Nanobody variants against protein-L-isoaspartate O-methyltransferase

The target, protein-L-isoaspartate O-methyltransferase: MEFERERKKLVNNLVSFGVLRTKRIIEAFLKIPRHLFVTKDQLPYAYVDVALPTLKNSTISQPSTVAIMTEALQPKEGDKILEVGTGSGWQAAILSYCVGENGRVITIEIDKDLVEFARKNLKKVGIKNVKVIHGDGGLGYEKEAPYDGCIITAACPRIPPPIIKQTKVNGRIVAPIGTAWEQRVILAVKEKYGKLKKIDLGAFVFVPMRGSYGFSGAGRI

The starting nanobody, numbered sequentially: QVQLQESGGGLVQAGGSLRLSCAASERISSFLGMGWYRQAPGKEREFVATILRSGTTWYADSVKGRFTISRDNAKNTVYLQMNSLKPEDTAVYYCAADRPRLGTLTSYWGQGTQVTVSS

Every structure and binding effect described here is computed, not measured.

The binder's T104, in CDR3, grazes target A51, L52, P53 and T59. Does changing T to Y at position 104 leave binding intact?

Prediction: No, it impairs binding. The variant has no reliable pose, but a tyrosine ring may be too large for this spot.

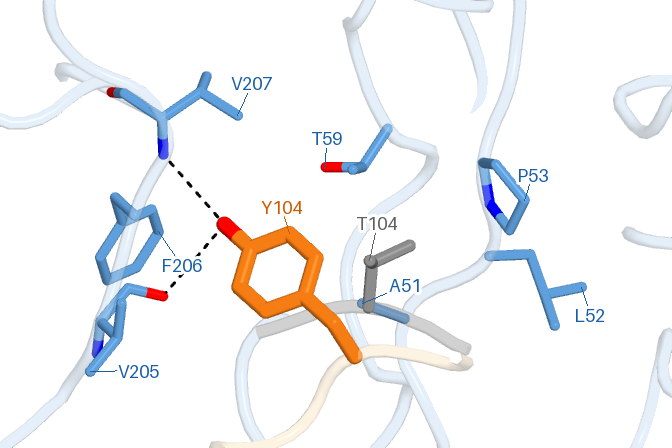
T to Y at position 104, old side chain gray and new orange, with target residues including A51, P53 and T59 in blue. Dashes in these pictures mark polar contacts in a single prediction; the description keeps to bonds found in a majority of the models.

The binder's G103 lightly touches target A51, T59 and V205. What is the expected outcome of G to A at position 103, relative to the running best?

Prediction: Likely impaired. No dependable pose emerges; the loop may need glycine's small size or backbone freedom here.

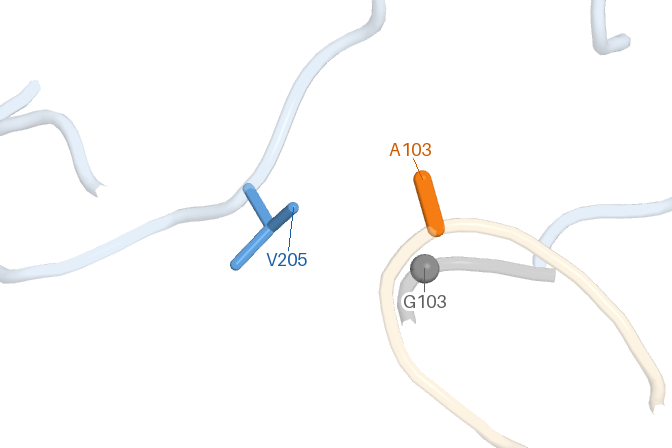
G to A at position 103, beside target V205.

The binder's L32 rests on target V50, while its W58 lies against target E2, F3 and P44 and hydrogen-bonds to the P44 backbone. Plainly, do L to P at position 32 and W to P at position 58 help or harm binding?

Prediction: They harm it. The placement is uncertain. Losing the indole surface or constraining the backbone with either proline could be responsible.

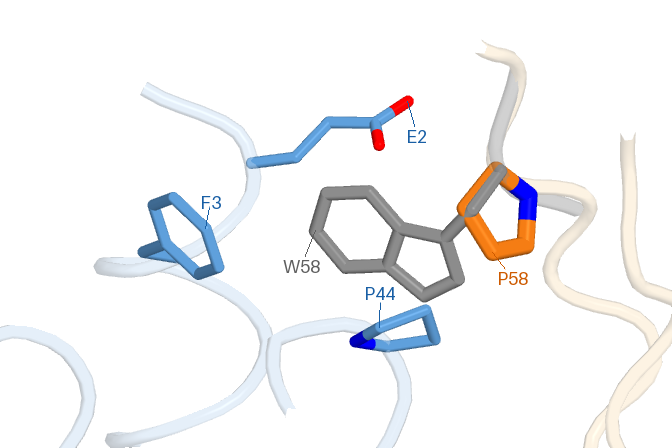
W to P at position 58, overlaid on the earlier pose, with target E2, F3 and P44.

The binder's D98 leans on target Y45 and hydrogen-bonds to it. Its L105 contacts target Y45 and L52 and shares a backbone hydrogen bond with target A51. Do D to V at position 98 and L to N at position 105 improve on the running best?

Prediction: No, binding declines. The new contacts are unresolved, but valine's side chain cannot hydrogen-bond and asparagine is polar where leucine is hydrophobic; either could matter.

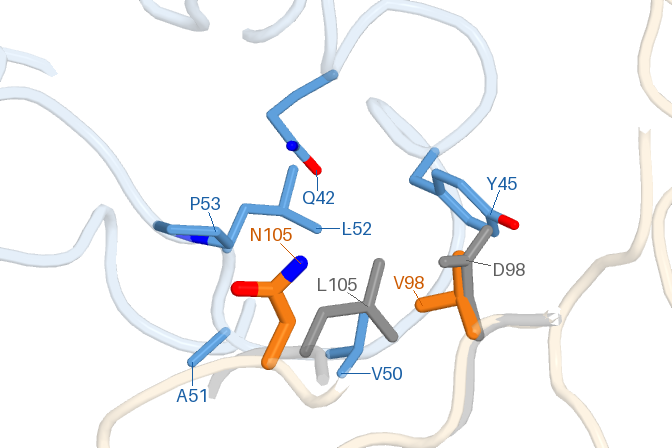
D to V at position 98 and L to N at position 105, overlaid on the earlier pose, near target Y45, A51 and L52.

The binder's G33, in CDR1, just reaches target Y45. Does G to M at position 33 improve or worsen binding?

Prediction: It worsens it. The variant cannot be placed reliably, perhaps because a side chain here crowds Y45.

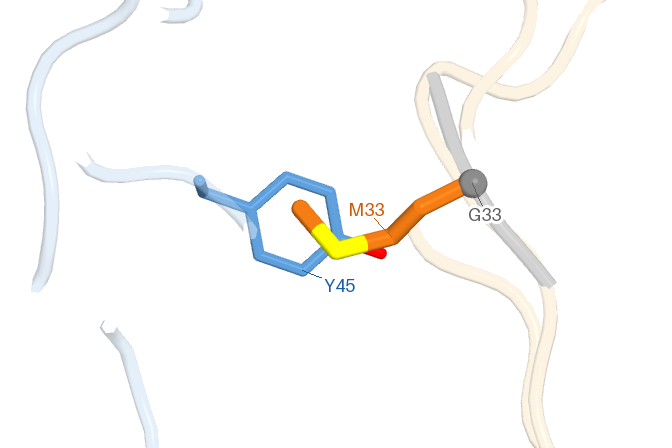
G to M at position 33, overlaid on the earlier pose, with target Y45.

What does L to M at position 105, where the binder's leucine nestles against target Y45 and L52, do to affinity?

Prediction: It reduces it, so the starting design remains the running best. No clear pose results. Methionine is also hydrophobic, which suggests that leucine's branched shape matters.

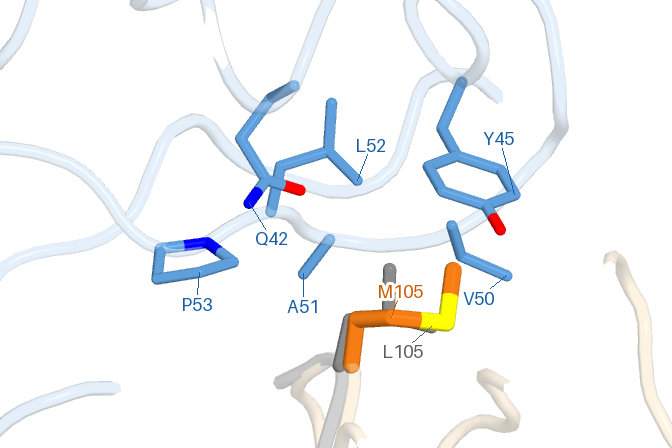
L to M at position 105, near target Y45, V50 and L52.

The binder's L102, in CDR3, only brushes target V205. Does L to G at position 102 leave binding intact?

Prediction: Yes, and it improves it, making this the running best. G102 has no steady target contact, but the binder's T104 gains a hydrogen bond to the backbone of target A51. Removing leucine may let the neighbouring stretch of loop settle better.

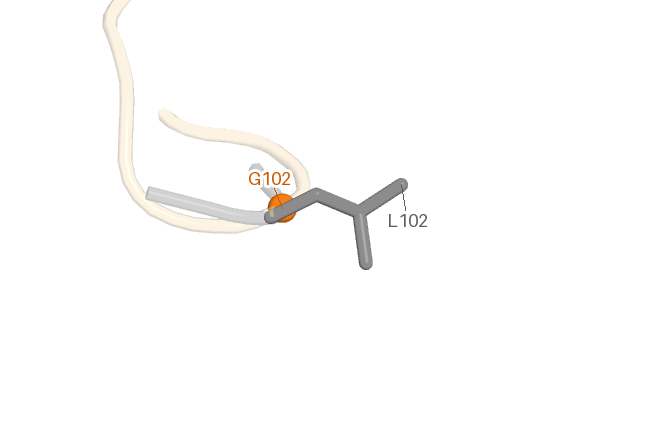
L to G at position 102, with no target residue close enough to draw.

The binder's G103 skims target A51 and V205, while its L105 meets target Y45, V50 and L52 and bonds to the A51 backbone. What is expected of G to T at position 103 with L to M at position 105?

Prediction: Likely much impaired relative to the running best. The pose is unresolved. The methionine is unfavorable alone, and threonine may add strain to the loop.

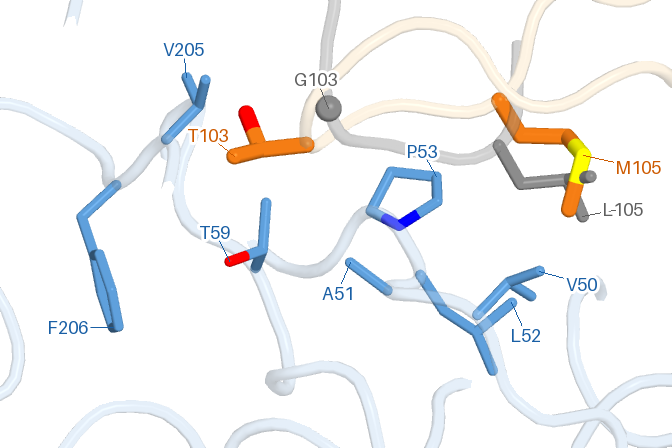
G to T at position 103 and L to M at position 105, near target V50, A51, L52 and V205.

The binder's T104 hydrogen-bonds to the backbone of target A51. Does T to I at position 104 help or harm binding?

Prediction: It helps, and the change is kept. I104 gives up that bond and presses against target T59, while the binder's T50 gains contact with target Y45. A branched hydrophobic side chain seems to be worth more here than the hydroxyl.

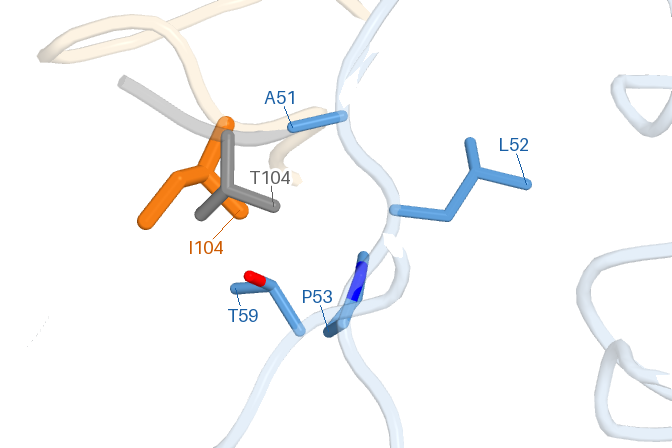
T to I at position 104, with target A51, L52, P53 and T59.

The backbone of the binder's G33 now hydrogen-bonds to target Y45. Compared with the running best, does G to Y at position 33 improve binding?

Prediction: No, binding declines sharply. There is no trustworthy pose. As with methionine, added bulk probably keeps Y45 from approaching the binder's backbone.

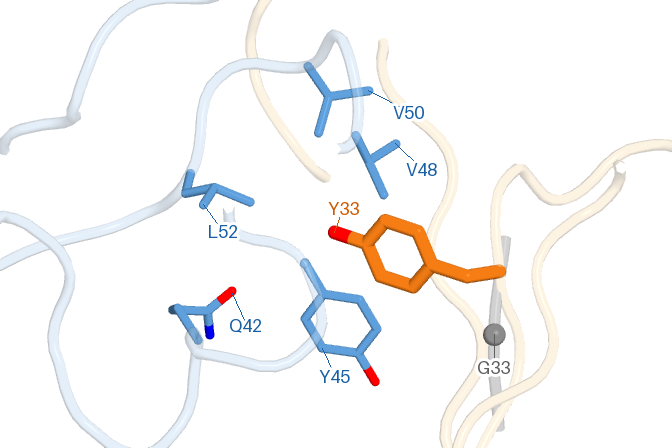
G to Y at position 33, near target Y45, V48 and V50.

The binder's G102 grazes target V205, and its I104 rests on target T59. Do G to R at position 102 and I to V at position 104 improve or worsen binding?

Prediction: They improve it, and both are carried forward. R102 lies against target W181, and V104 fits against target A51, P53 and T59. Arginine often pairs well with aromatic rings, and the shorter valine may sit more snugly, but neither can be credited alone.

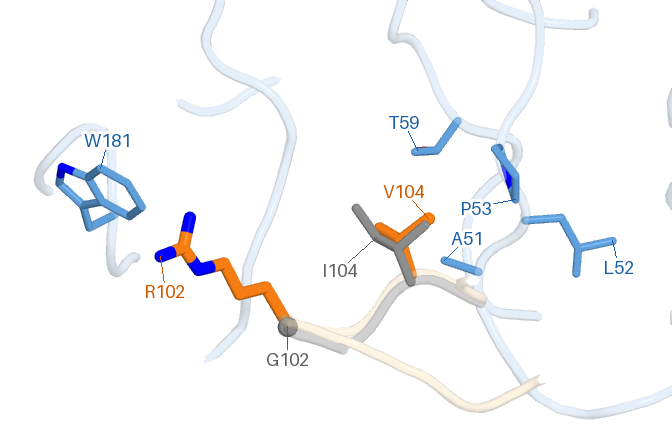
G to R at position 102 and I to V at position 104, near target A51, P53, T59 and W181.

The binder's D98 hydrogen-bonds to target Y45, and its R102 contacts target W181. What do D to Y at position 98 and R to Y at position 102 do to affinity?

Prediction: They greatly reduce it. With no reliable pose, the cause is open: a ring at 98 may crowd Y45, or the W181 contact may suffer.

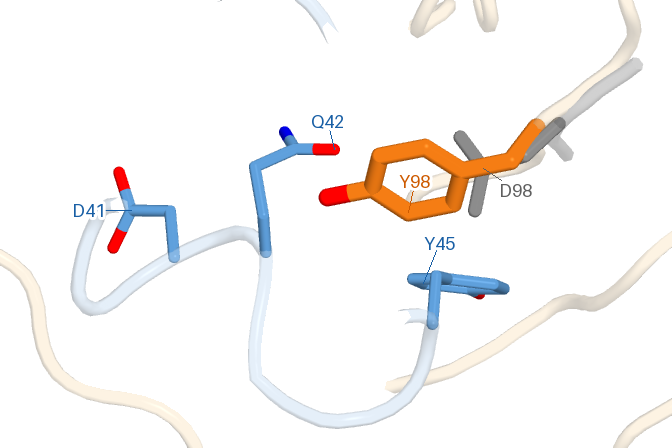
D to Y at position 98, with target D41, Q42 and Y45.

The binder's W58 now covers target M1, F3 and P44, and its P100 touches target V50. Do W to Y at position 58 and P to Q at position 100 leave binding intact?

Prediction: No, they impair it. Y58 keeps F3 and P44 but loses M1, while Q100 still meets V50. The smaller ring or the loss of proline's rigidity may be the cost.

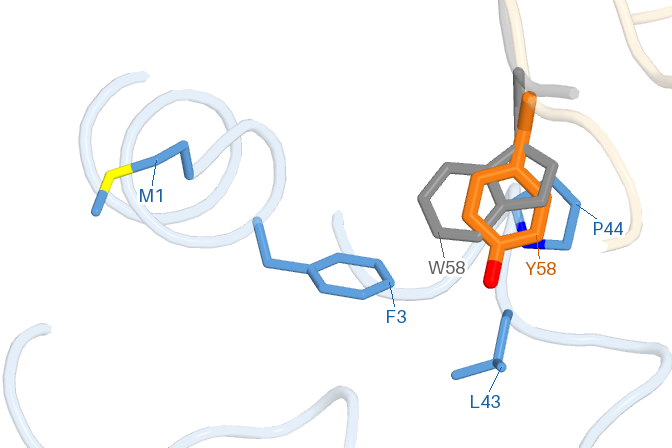
W to Y at position 58, with target M1, F3, L43 and P44.

The binder's L105 sits among target Y45, V50 and L52, its backbone bonded to that of target A51. What is the expected outcome of L to F at position 105?

Prediction: Likely severely impaired relative to the running best. No convincing placement emerges. The site appears to suit leucine's shape and may lack room for a rigid ring.

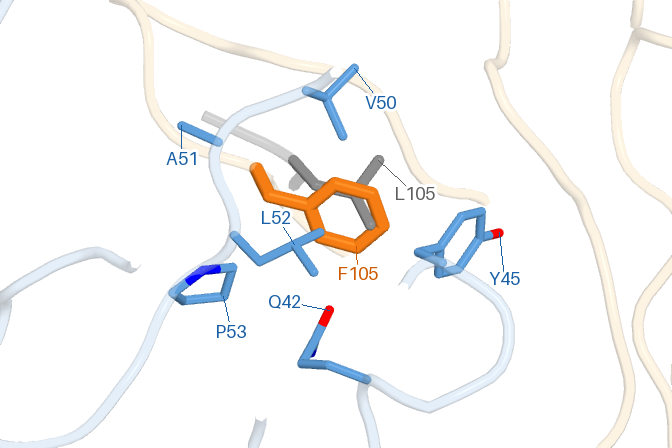
L to F at position 105, near target Y45, V50 and L52.

The binder's T50, in CDR2, lies against target P44 and Y45. Does T to G at position 50 help or harm binding?

Prediction: It harms it greatly. G50 makes no lasting target contact, and the binder's R102 loses target W181. Removing the side chain probably leaves a gap and shifts the binder.

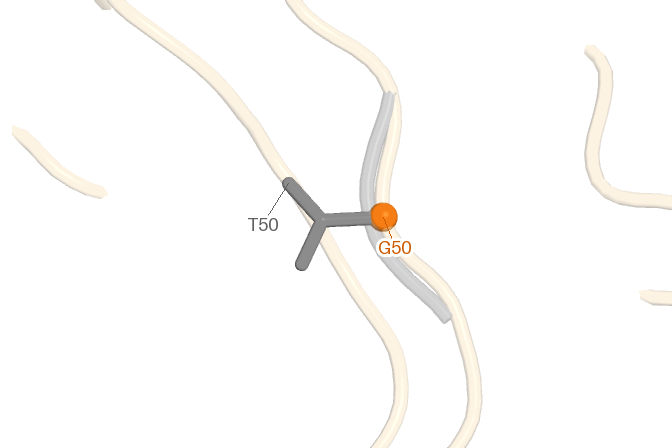
T to G at position 50, the old binder overlaid on the new pose, with no target residue close enough to draw.

The binder's S54 has no steady target contact, while its D98 touches and hydrogen-bonds to target Y45. Do S to A at position 54 and D to L at position 98 improve on the running best?

Prediction: No, binding declines steeply. The pose is uncertain. Losing the bond to Y45 is a plausible cause, though neither change is tested alone.

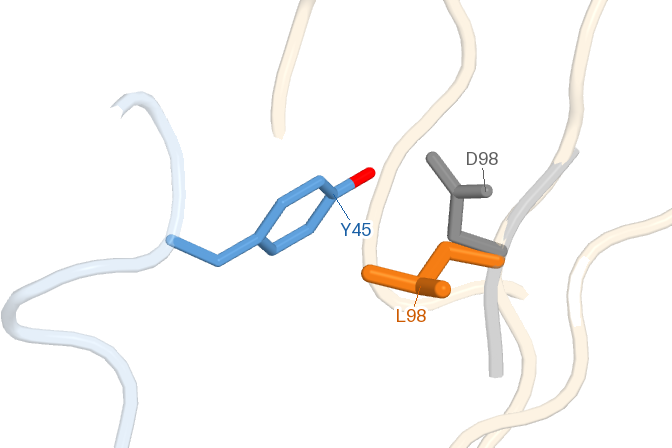
D to L at position 98, overlaid on the earlier pose, with target Y45.

Does S to K at position 54, where the binder's CDR2 serine has no regular target partner, improve or worsen binding?

Prediction: It worsens it. K54 only just reaches target E6. Opposite charges should attract, so this contact does not explain the result.

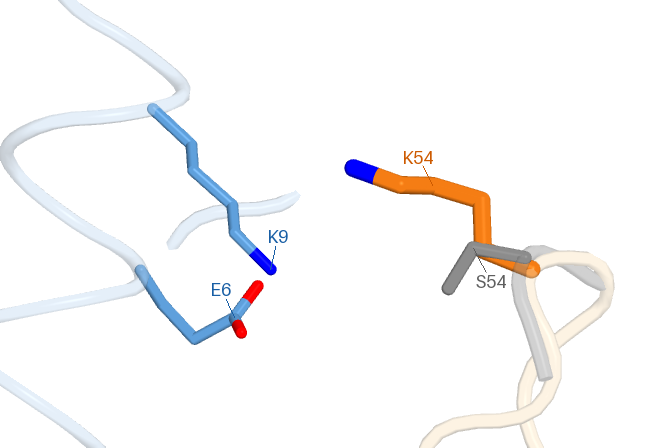
S to K at position 54, with target E6 and K9.

The best design overall carries L to R at position 102 and T to V at position 104: QVQLQESGGGLVQAGGSLRLSCAASERISSFLGMGWYRQAPGKEREFVATILRSGTTWYADSVKGRFTISRDNAKNTVYLQMNSLKPEDTAVYYCAADRPRRGVLTSYWGQGTQVTVSS

It is predicted to bind far better than the start, with moderate confidence in the modelled interface.

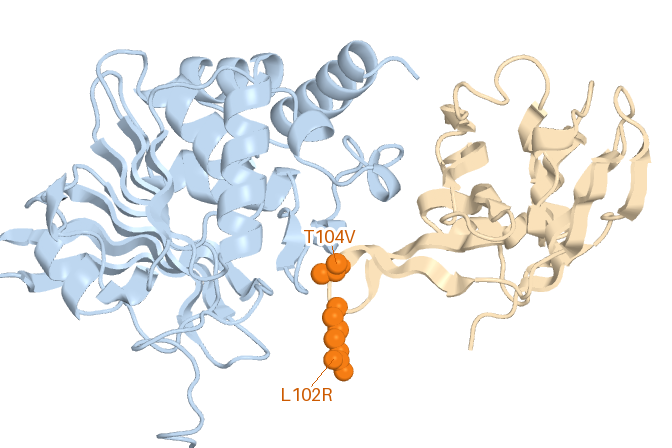
The whole final complex, target pale blue and binder pale orange, with side chains that differ from the start as orange spheres.

What does this target want from a binder?

The predictions favor surrounding the target loop at P44 and Y45. The binder's F47, T50 and large aromatic W58 cover P44. Its T50, L52, D98 and L105 enclose Y45, with hydrogen bonds from D98 and the G33 backbone, while its nonpolar L32 and P100 rest on target V50. Along the binder's CDR3, they favor glycine at 103, leucine at 105, and a compact, branched hydrophobic residue at 104, best as valine alongside an arginine at 102 that reaches target W181.

They disfavor replacing the binder's glycines at 33 or 103, tyrosine at 104, methionine or phenylalanine at 105, glycine at 50 and lysine at 54. They also favor keeping L32, W58, D98 and P100, though that evidence comes only from paired changes.